# Side-chain swaps in a minibinder against RelE

The binder covers a surface of the addiction module toxin RelE, from Pseudomonadota, where an exposed strand runs beside helices bearing both hydrophobic and polar side chains.

Target sequence: MTYSLRIRIEAEQDLSEAYHYYQDCRAGLGDEFLLCIEATLATITRQPSLYISVHRNVHRALIHRFPFGVFYFVEDDHIIVVAVMHMRRSPQFWRERVN

Starting minibinder, 94 residues: NNAPNELDWRVVLASLGARYAVELLREAARLLREAGEAGDEEAARRLRRRLRRRYRAAVRLTIHAYRTAVRAGNFDEAEQLIDVFEEAVEIYNQ

A short binder strand pairs with the target's strand, and the binder's first helix lies against the target's helices. Every structure and effect described here comes from computer prediction, with nothing measured. Each round modifies the running best, initially the starting design.

## Round 1: L16F

What does L16F do in the first helix? It is predicted to weaken binding. Binder Leu16 rests against target Leu15, Ser16 and Leu34, where a ring may be too bulky, though the variant cannot be placed reliably. Leucine stays.

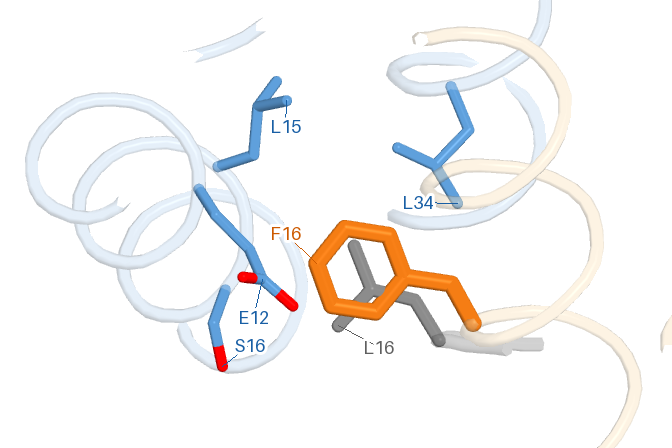
L16F, with the old side chain gray, the new one orange, and target Glu12, Leu15, Ser16 and Leu34 blue. Only one of the repeated predictions is pictured each time, with dashes for its possible hydrogen bonds; the text goes by what most predictions agree on, which may be fewer bonds.

## Round 2: W9M

How does W9M, a swap of rings for a flexible chain, fare? The modelled interface deteriorates sharply, leaving no dependable arrangement. Binder Trp9 nestles among target Leu5, Ile7, Glu38 and Leu41, a space methionine probably cannot fill. The swap is dropped.

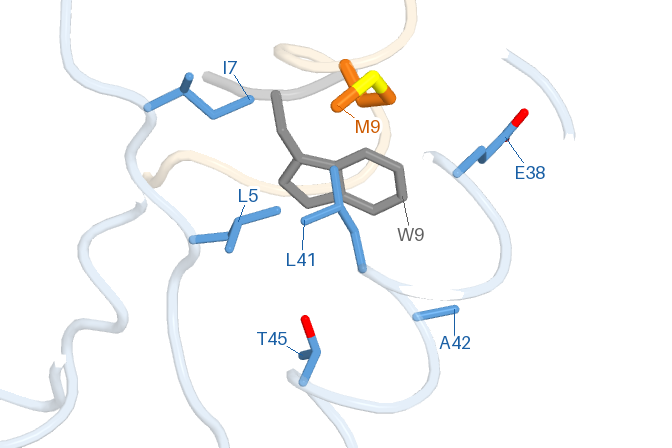
W9M among target Leu5, Ile7, Glu38 and Leu41.

## Round 3: E6M

What follows from E6M in the binder's strand? Predicted binding is much weaker. Binder Glu6 lies against target Ile80, and its charge may also suit nearby target Arg6, but the variant's placement is too uncertain to tell. Glutamate remains.

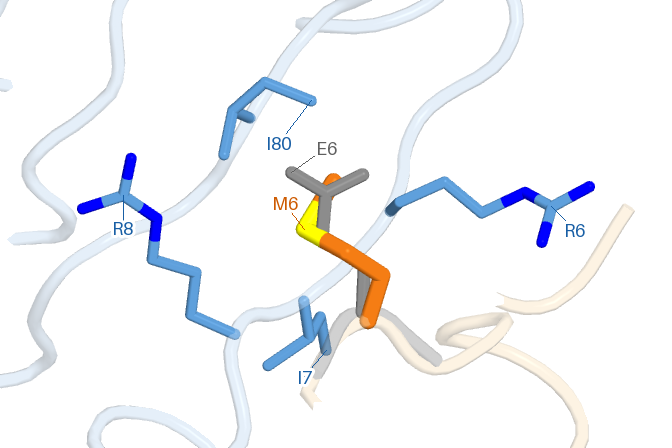
E6M near target Arg6, Ile7, Arg8 and Ile80.

## Round 4: N5W

Does the loop swap N5W matter? Yes, it is expected to weaken binding. Binder Asn5 touches target Ile9, and their backbones share a hydrogen bond. Tryptophan may disturb that fit, although no trustworthy structure shows how. Asparagine is kept.

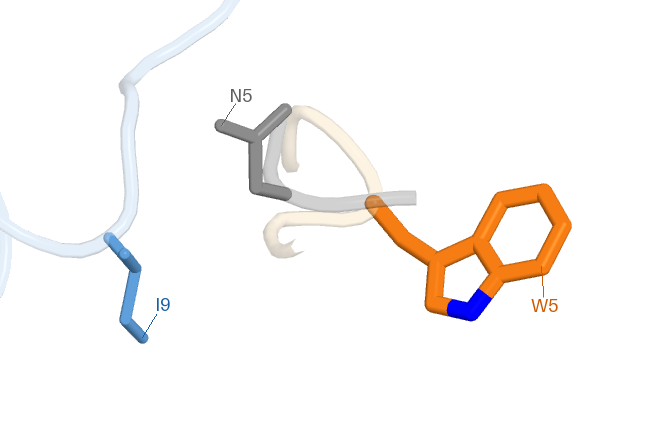
N5W beside target Ile9.

## Round 5: L7T

What does L7T do in the strand? The modelled interface improves greatly, giving a new running best. Binder Leu7 bonds to target Ile7 through the backbone and leans on target Glu12. Threonine keeps the backbone bond and adds a hydrogen bond to Glu12, suggesting that a hydroxyl suits this acidic neighbour. Backbone hydrogen bonds also appear from binder Glu6 to target Arg6 and binder Trp9 to target Leu5.

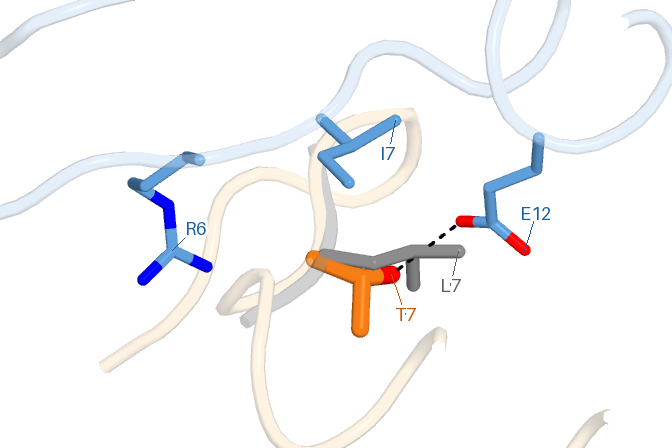
L7T with target Arg6, Ile7 and Glu12.

## Round 6: T7V

What happens when T7V replaces that hydroxyl with a methyl? Predicted binding weakens, so threonine stays. Valine still pairs with target Ile7, but the hydrogen bond to target Glu12 disappears, as does binder Glu6's backbone bond to target Arg6. Threonine's branched shape alone seems insufficient.

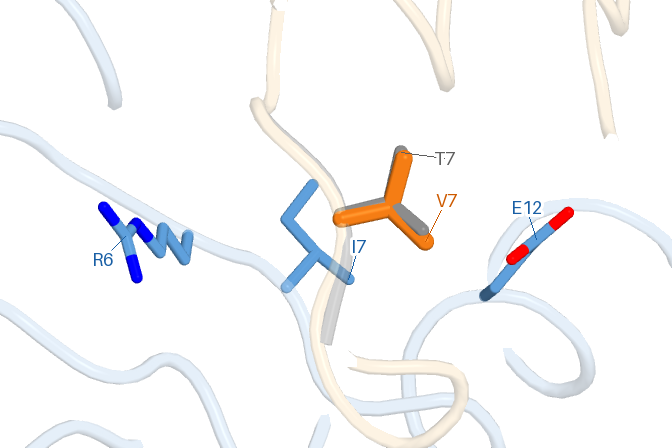
T7V with target Arg6, Ile7 and Glu12.

## Round 7: E6M, L13F and L16V

How do E6M, L13F and L16V fare together? The modelled interface deteriorates severely, and none is kept. Beforehand, binder Glu6 meets target Arg6 and Ile80, binder Leu13 meets target Ile37 and Glu38, and binder Leu16 meets target Ser16, Tyr19 and Leu34. The variant has no reliable placement, and blame cannot be divided, though E6M was already costly alone.

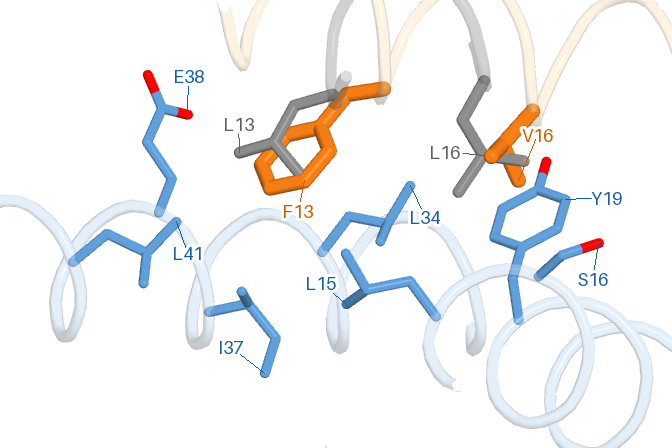
L13F and L16V near target Ser16, Tyr19, Leu34, Ile37 and Glu38.

## Round 8: Y20G

What does removing a helix side chain with Y20G do? It is predicted to weaken binding greatly and is set aside. Binder Tyr20 covers target Tyr19, His20 and Gln23. This design may depend on that packing, since without it the binder's position is uncertain.

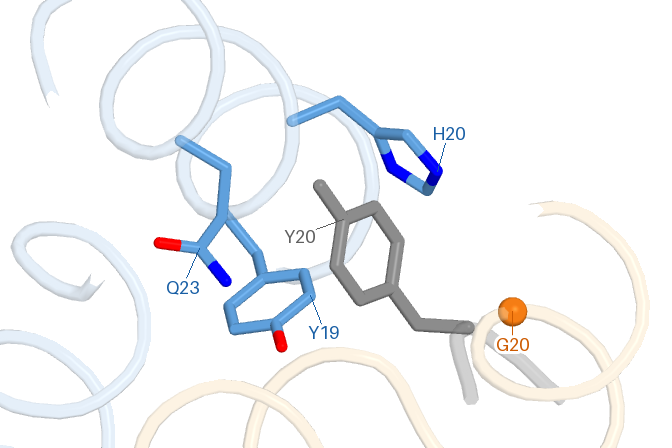
Y20G, laid onto the earlier design's pose, near target Tyr19, His20 and Gln23.

## Round 9: V12Q

How does the first helix take V12Q? Computed binding falls steeply, so valine stays. Binder Val12 sits against target Ile7 and Glu12. Glutamine hydrogen-bonds to both, but the binder shifts. Despite new contacts along the helix, binder Asn5 loses its bond to target Ile9, and binder Glu6 loses contacts with target Arg6 and Ile80. The longer side chain apparently displaces the strand.

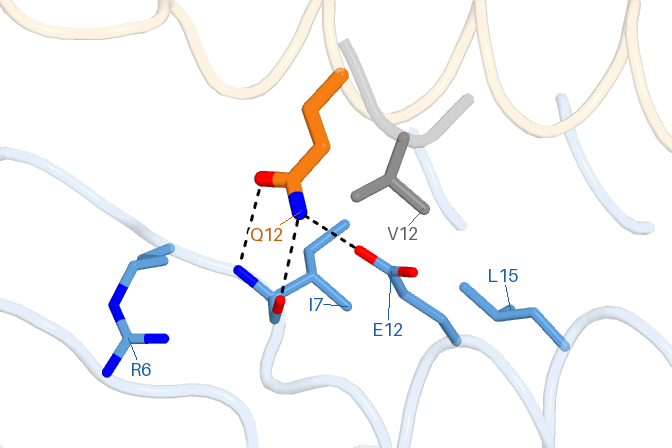
V12Q near target Arg6, Ile7, Glu12 and Leu15.

## Round 10: A3N, L16I and A57R

What comes of combining A3N, L16I and A57R? They are predicted to strengthen binding greatly, and all enter the running best. Binder Ile16 retains leucine's contacts with target Ser16, Tyr19 and Leu34 and adds Leu15. In the second helix, binder Arg57 forms a salt bridge with target Asp31, where alanine had no lasting contact. Binder position 3 only grazes target Arg6 either way. Better packing and charge pairing are both plausible causes, but neither is isolated.

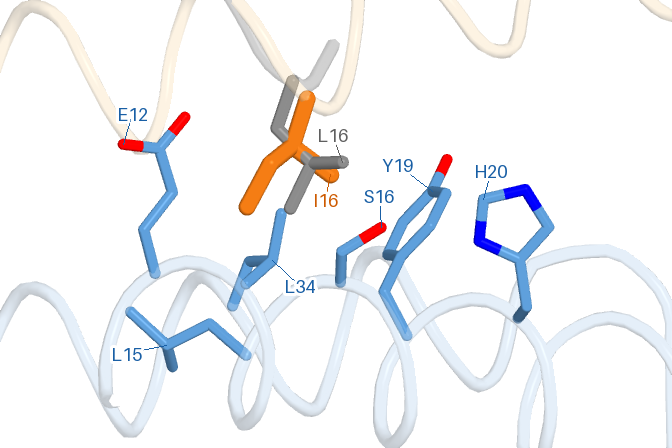
L16I among target Leu15, Ser16, Tyr19 and Leu34.

## Round 11: V12E

What is the effect of adding a charge with V12E? The modelled interface deteriorates drastically, and the swap is discarded. Binder Val12 adjoins target Ile7 and Glu12, so glutamate would face a hydrophobic group and a like charge. That mismatch may explain why no convincing arrangement emerges.

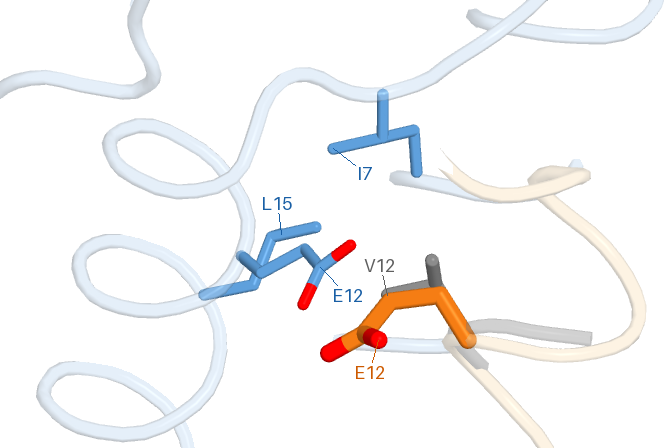
V12E near target Ile7, Glu12 and Leu15.

## Round 12: D8W

How does the strand respond to D8W? Binding is expected to be much weaker, so aspartate stays. Binder Asp8 only brushes target Leu5 and Arg6. Tryptophan settles against Arg6, and binder Arg10 gains a salt bridge with target Glu38, but backbone bonds to target Ile7 and Ile9 vanish, along with packing against Ile80. The lost strand pairing probably outweighs the gains.

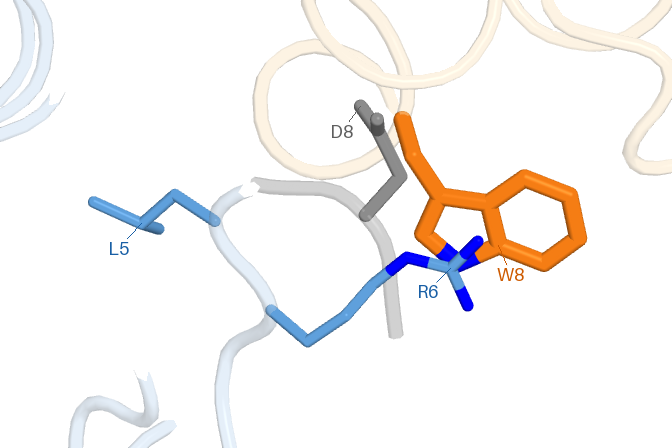
D8W beside target Leu5 and Arg6.

## Round 13: R19Q, E23Q and H64R

What do the helix swaps R19Q, E23Q and H64R do? Together they weaken predicted binding and are dropped. Binder Glu23 hydrogen-bonds to target His20, which glutamine scarcely reaches. Binder positions 19 and 64 have no consistent contact before or after, while binder Asn1 gains one with target Arg6. The lost hydrogen bond is a possible cause, untested alone.

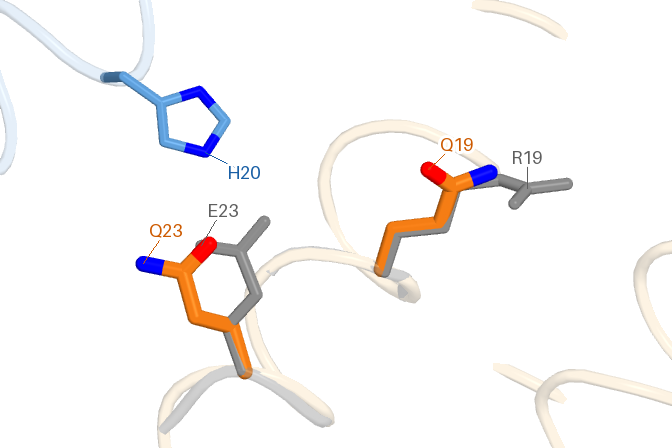
E23Q and R19Q with target His20.

## Round 14: Y20G

How does Y20G fare in the present running best? The modelled interface improves, and the swap is carried forward. Binder Tyr20 lies across target Tyr19, His20 and Gln23, whereas glycine just skims Tyr19 and Gln23, so the contacts do not explain the gain. Only A3N, L16I and A57R distinguish this variant from that of round 8, suggesting that they change what position 20 needs.

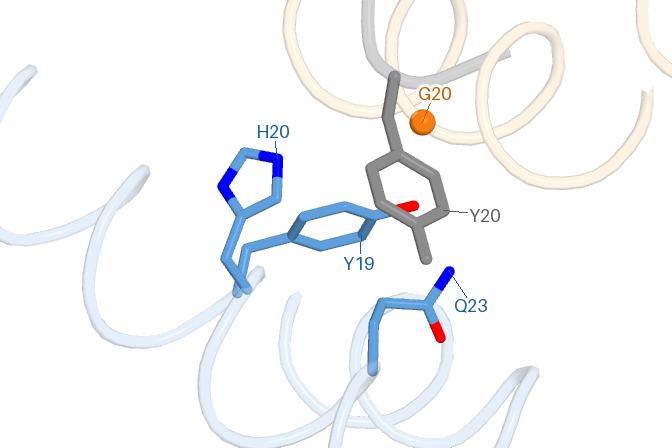
Y20G near target Tyr19, His20 and Gln23.

## Round 15: D8T

What about D8T in the strand? It is predicted to weaken binding considerably and is not kept. Threonine gives up aspartate's faint contacts with target Leu5 and Arg6. Binder Arg10 again pairs with target Glu38, while backbone bonds to target Ile9 and Arg6 and packing against Ile80 are lost. As with D8W, this suggests that binder Asp8 helps position the strand indirectly.

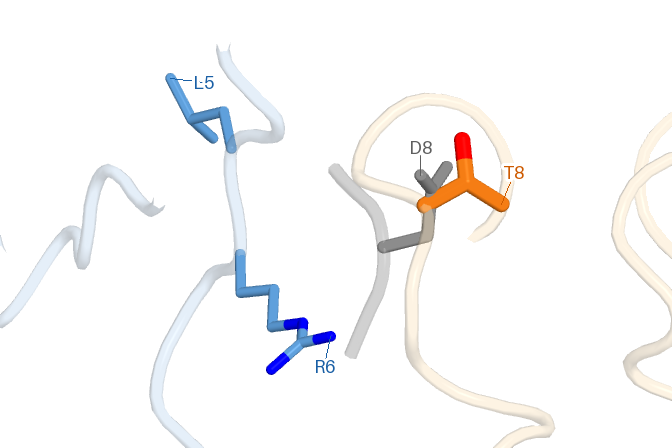
D8T beside target Leu5 and Arg6.

## Round 16: W9Q

What does the polar swap W9Q bring? The modelled interface deteriorates markedly, so tryptophan remains. Glutamine preserves contacts with target Leu5, Ile7 and Leu41 and adds a hydrogen bond to Thr45, but loses tryptophan's reach to Glu38 and Ala42. Binder Leu13 also parts from target Ile37. A polar bond seems a poor substitute for broad packing.

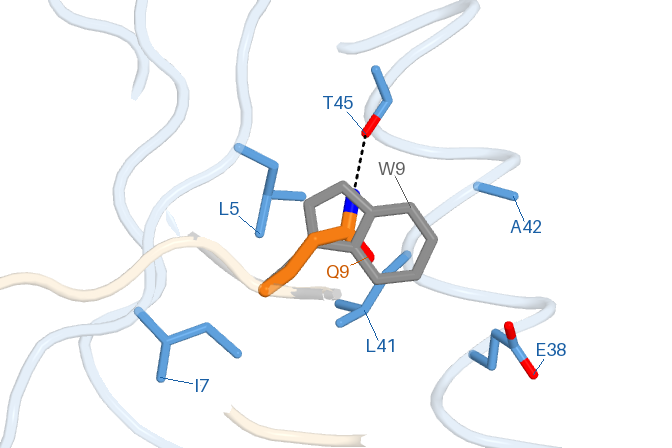
W9Q among target Leu5, Ile7, Glu38, Leu41, Ala42 and Thr45.

## Round 17: Y55F

Does Y55F in the second helix make a difference? Predicted binding is essentially unchanged, and the running best keeps tyrosine. Neither side chain holds a contact with the target, which probably explains why the hydroxyl matters little.

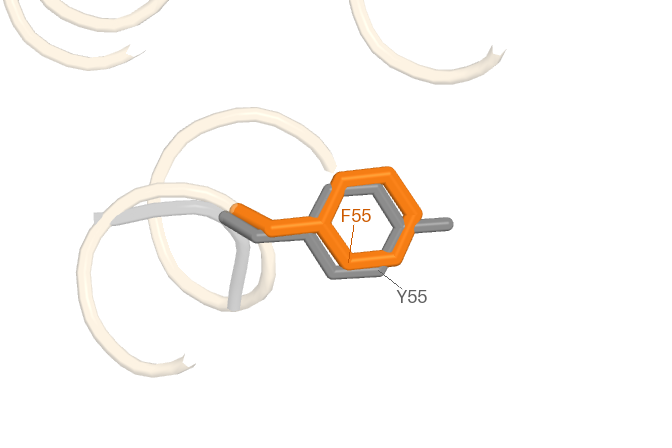
Y55F, with no target residue close enough to draw.

## Round 18: L13F

What does L13F do alone? Expected binding weakens greatly, and leucine stays. Binder Leu13 meets target Ile37 and Glu38. Phenylalanine also reaches target Ile7, Leu15, Leu34 and Leu41, but binder Trp9 loses touch with target Ala42. The ring may crowd a space it shares with the tryptophan.

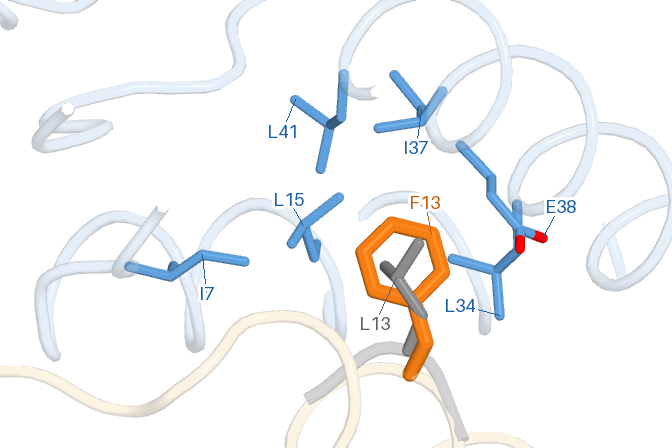
L13F among target Ile7, Leu15, Leu34, Ile37, Glu38 and Leu41.

## The best design overall

The round 14 design carries A3N, L7T, L16I, Y20G and A57R. Its interface is confidently modelled, and it is predicted to bind far more strongly than the start.

Final sequence: NNNPNETDWRVVLASIGARGAVELLREAARLLREAGEAGDEEAARRLRRRLRRRYRRAVRLTIHAYRTAVRAGNFDEAEQLIDVFEEAVEIYNQ

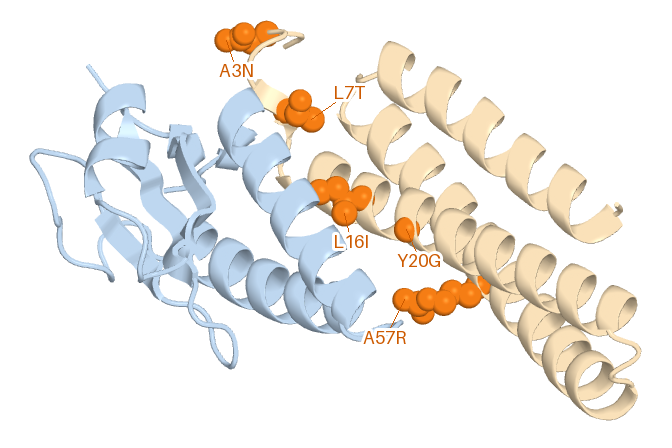
The final complex, with the target pale blue, the binder pale orange and side chains that differ from the start as orange spheres.

## What RelE wants from a binder

The predictions favor backbone pairing with target Leu5, Ile7 and Ile9, supported by binder Asn5, Glu6 and Asp8, with a hydroxyl at binder position 7 for target Glu12. On the binder's first helix, they favor a broad aromatic at 9, a small hydrophobic side chain at 12 and aliphatic ones at 13 and 16. An acid at binder position 23 for target His20 and arginine at 57 for target Asp31 also look useful, though that evidence comes from combined swaps.

The predictions disfavor phenylalanine at binder positions 13 and 16, long polar side chains at 12, and new contacts gained at the expense of strand pairing. Glycine at 20 is favored only with the swaps at 3, 16 and 57 in place, so a swap's value can depend on the design around it.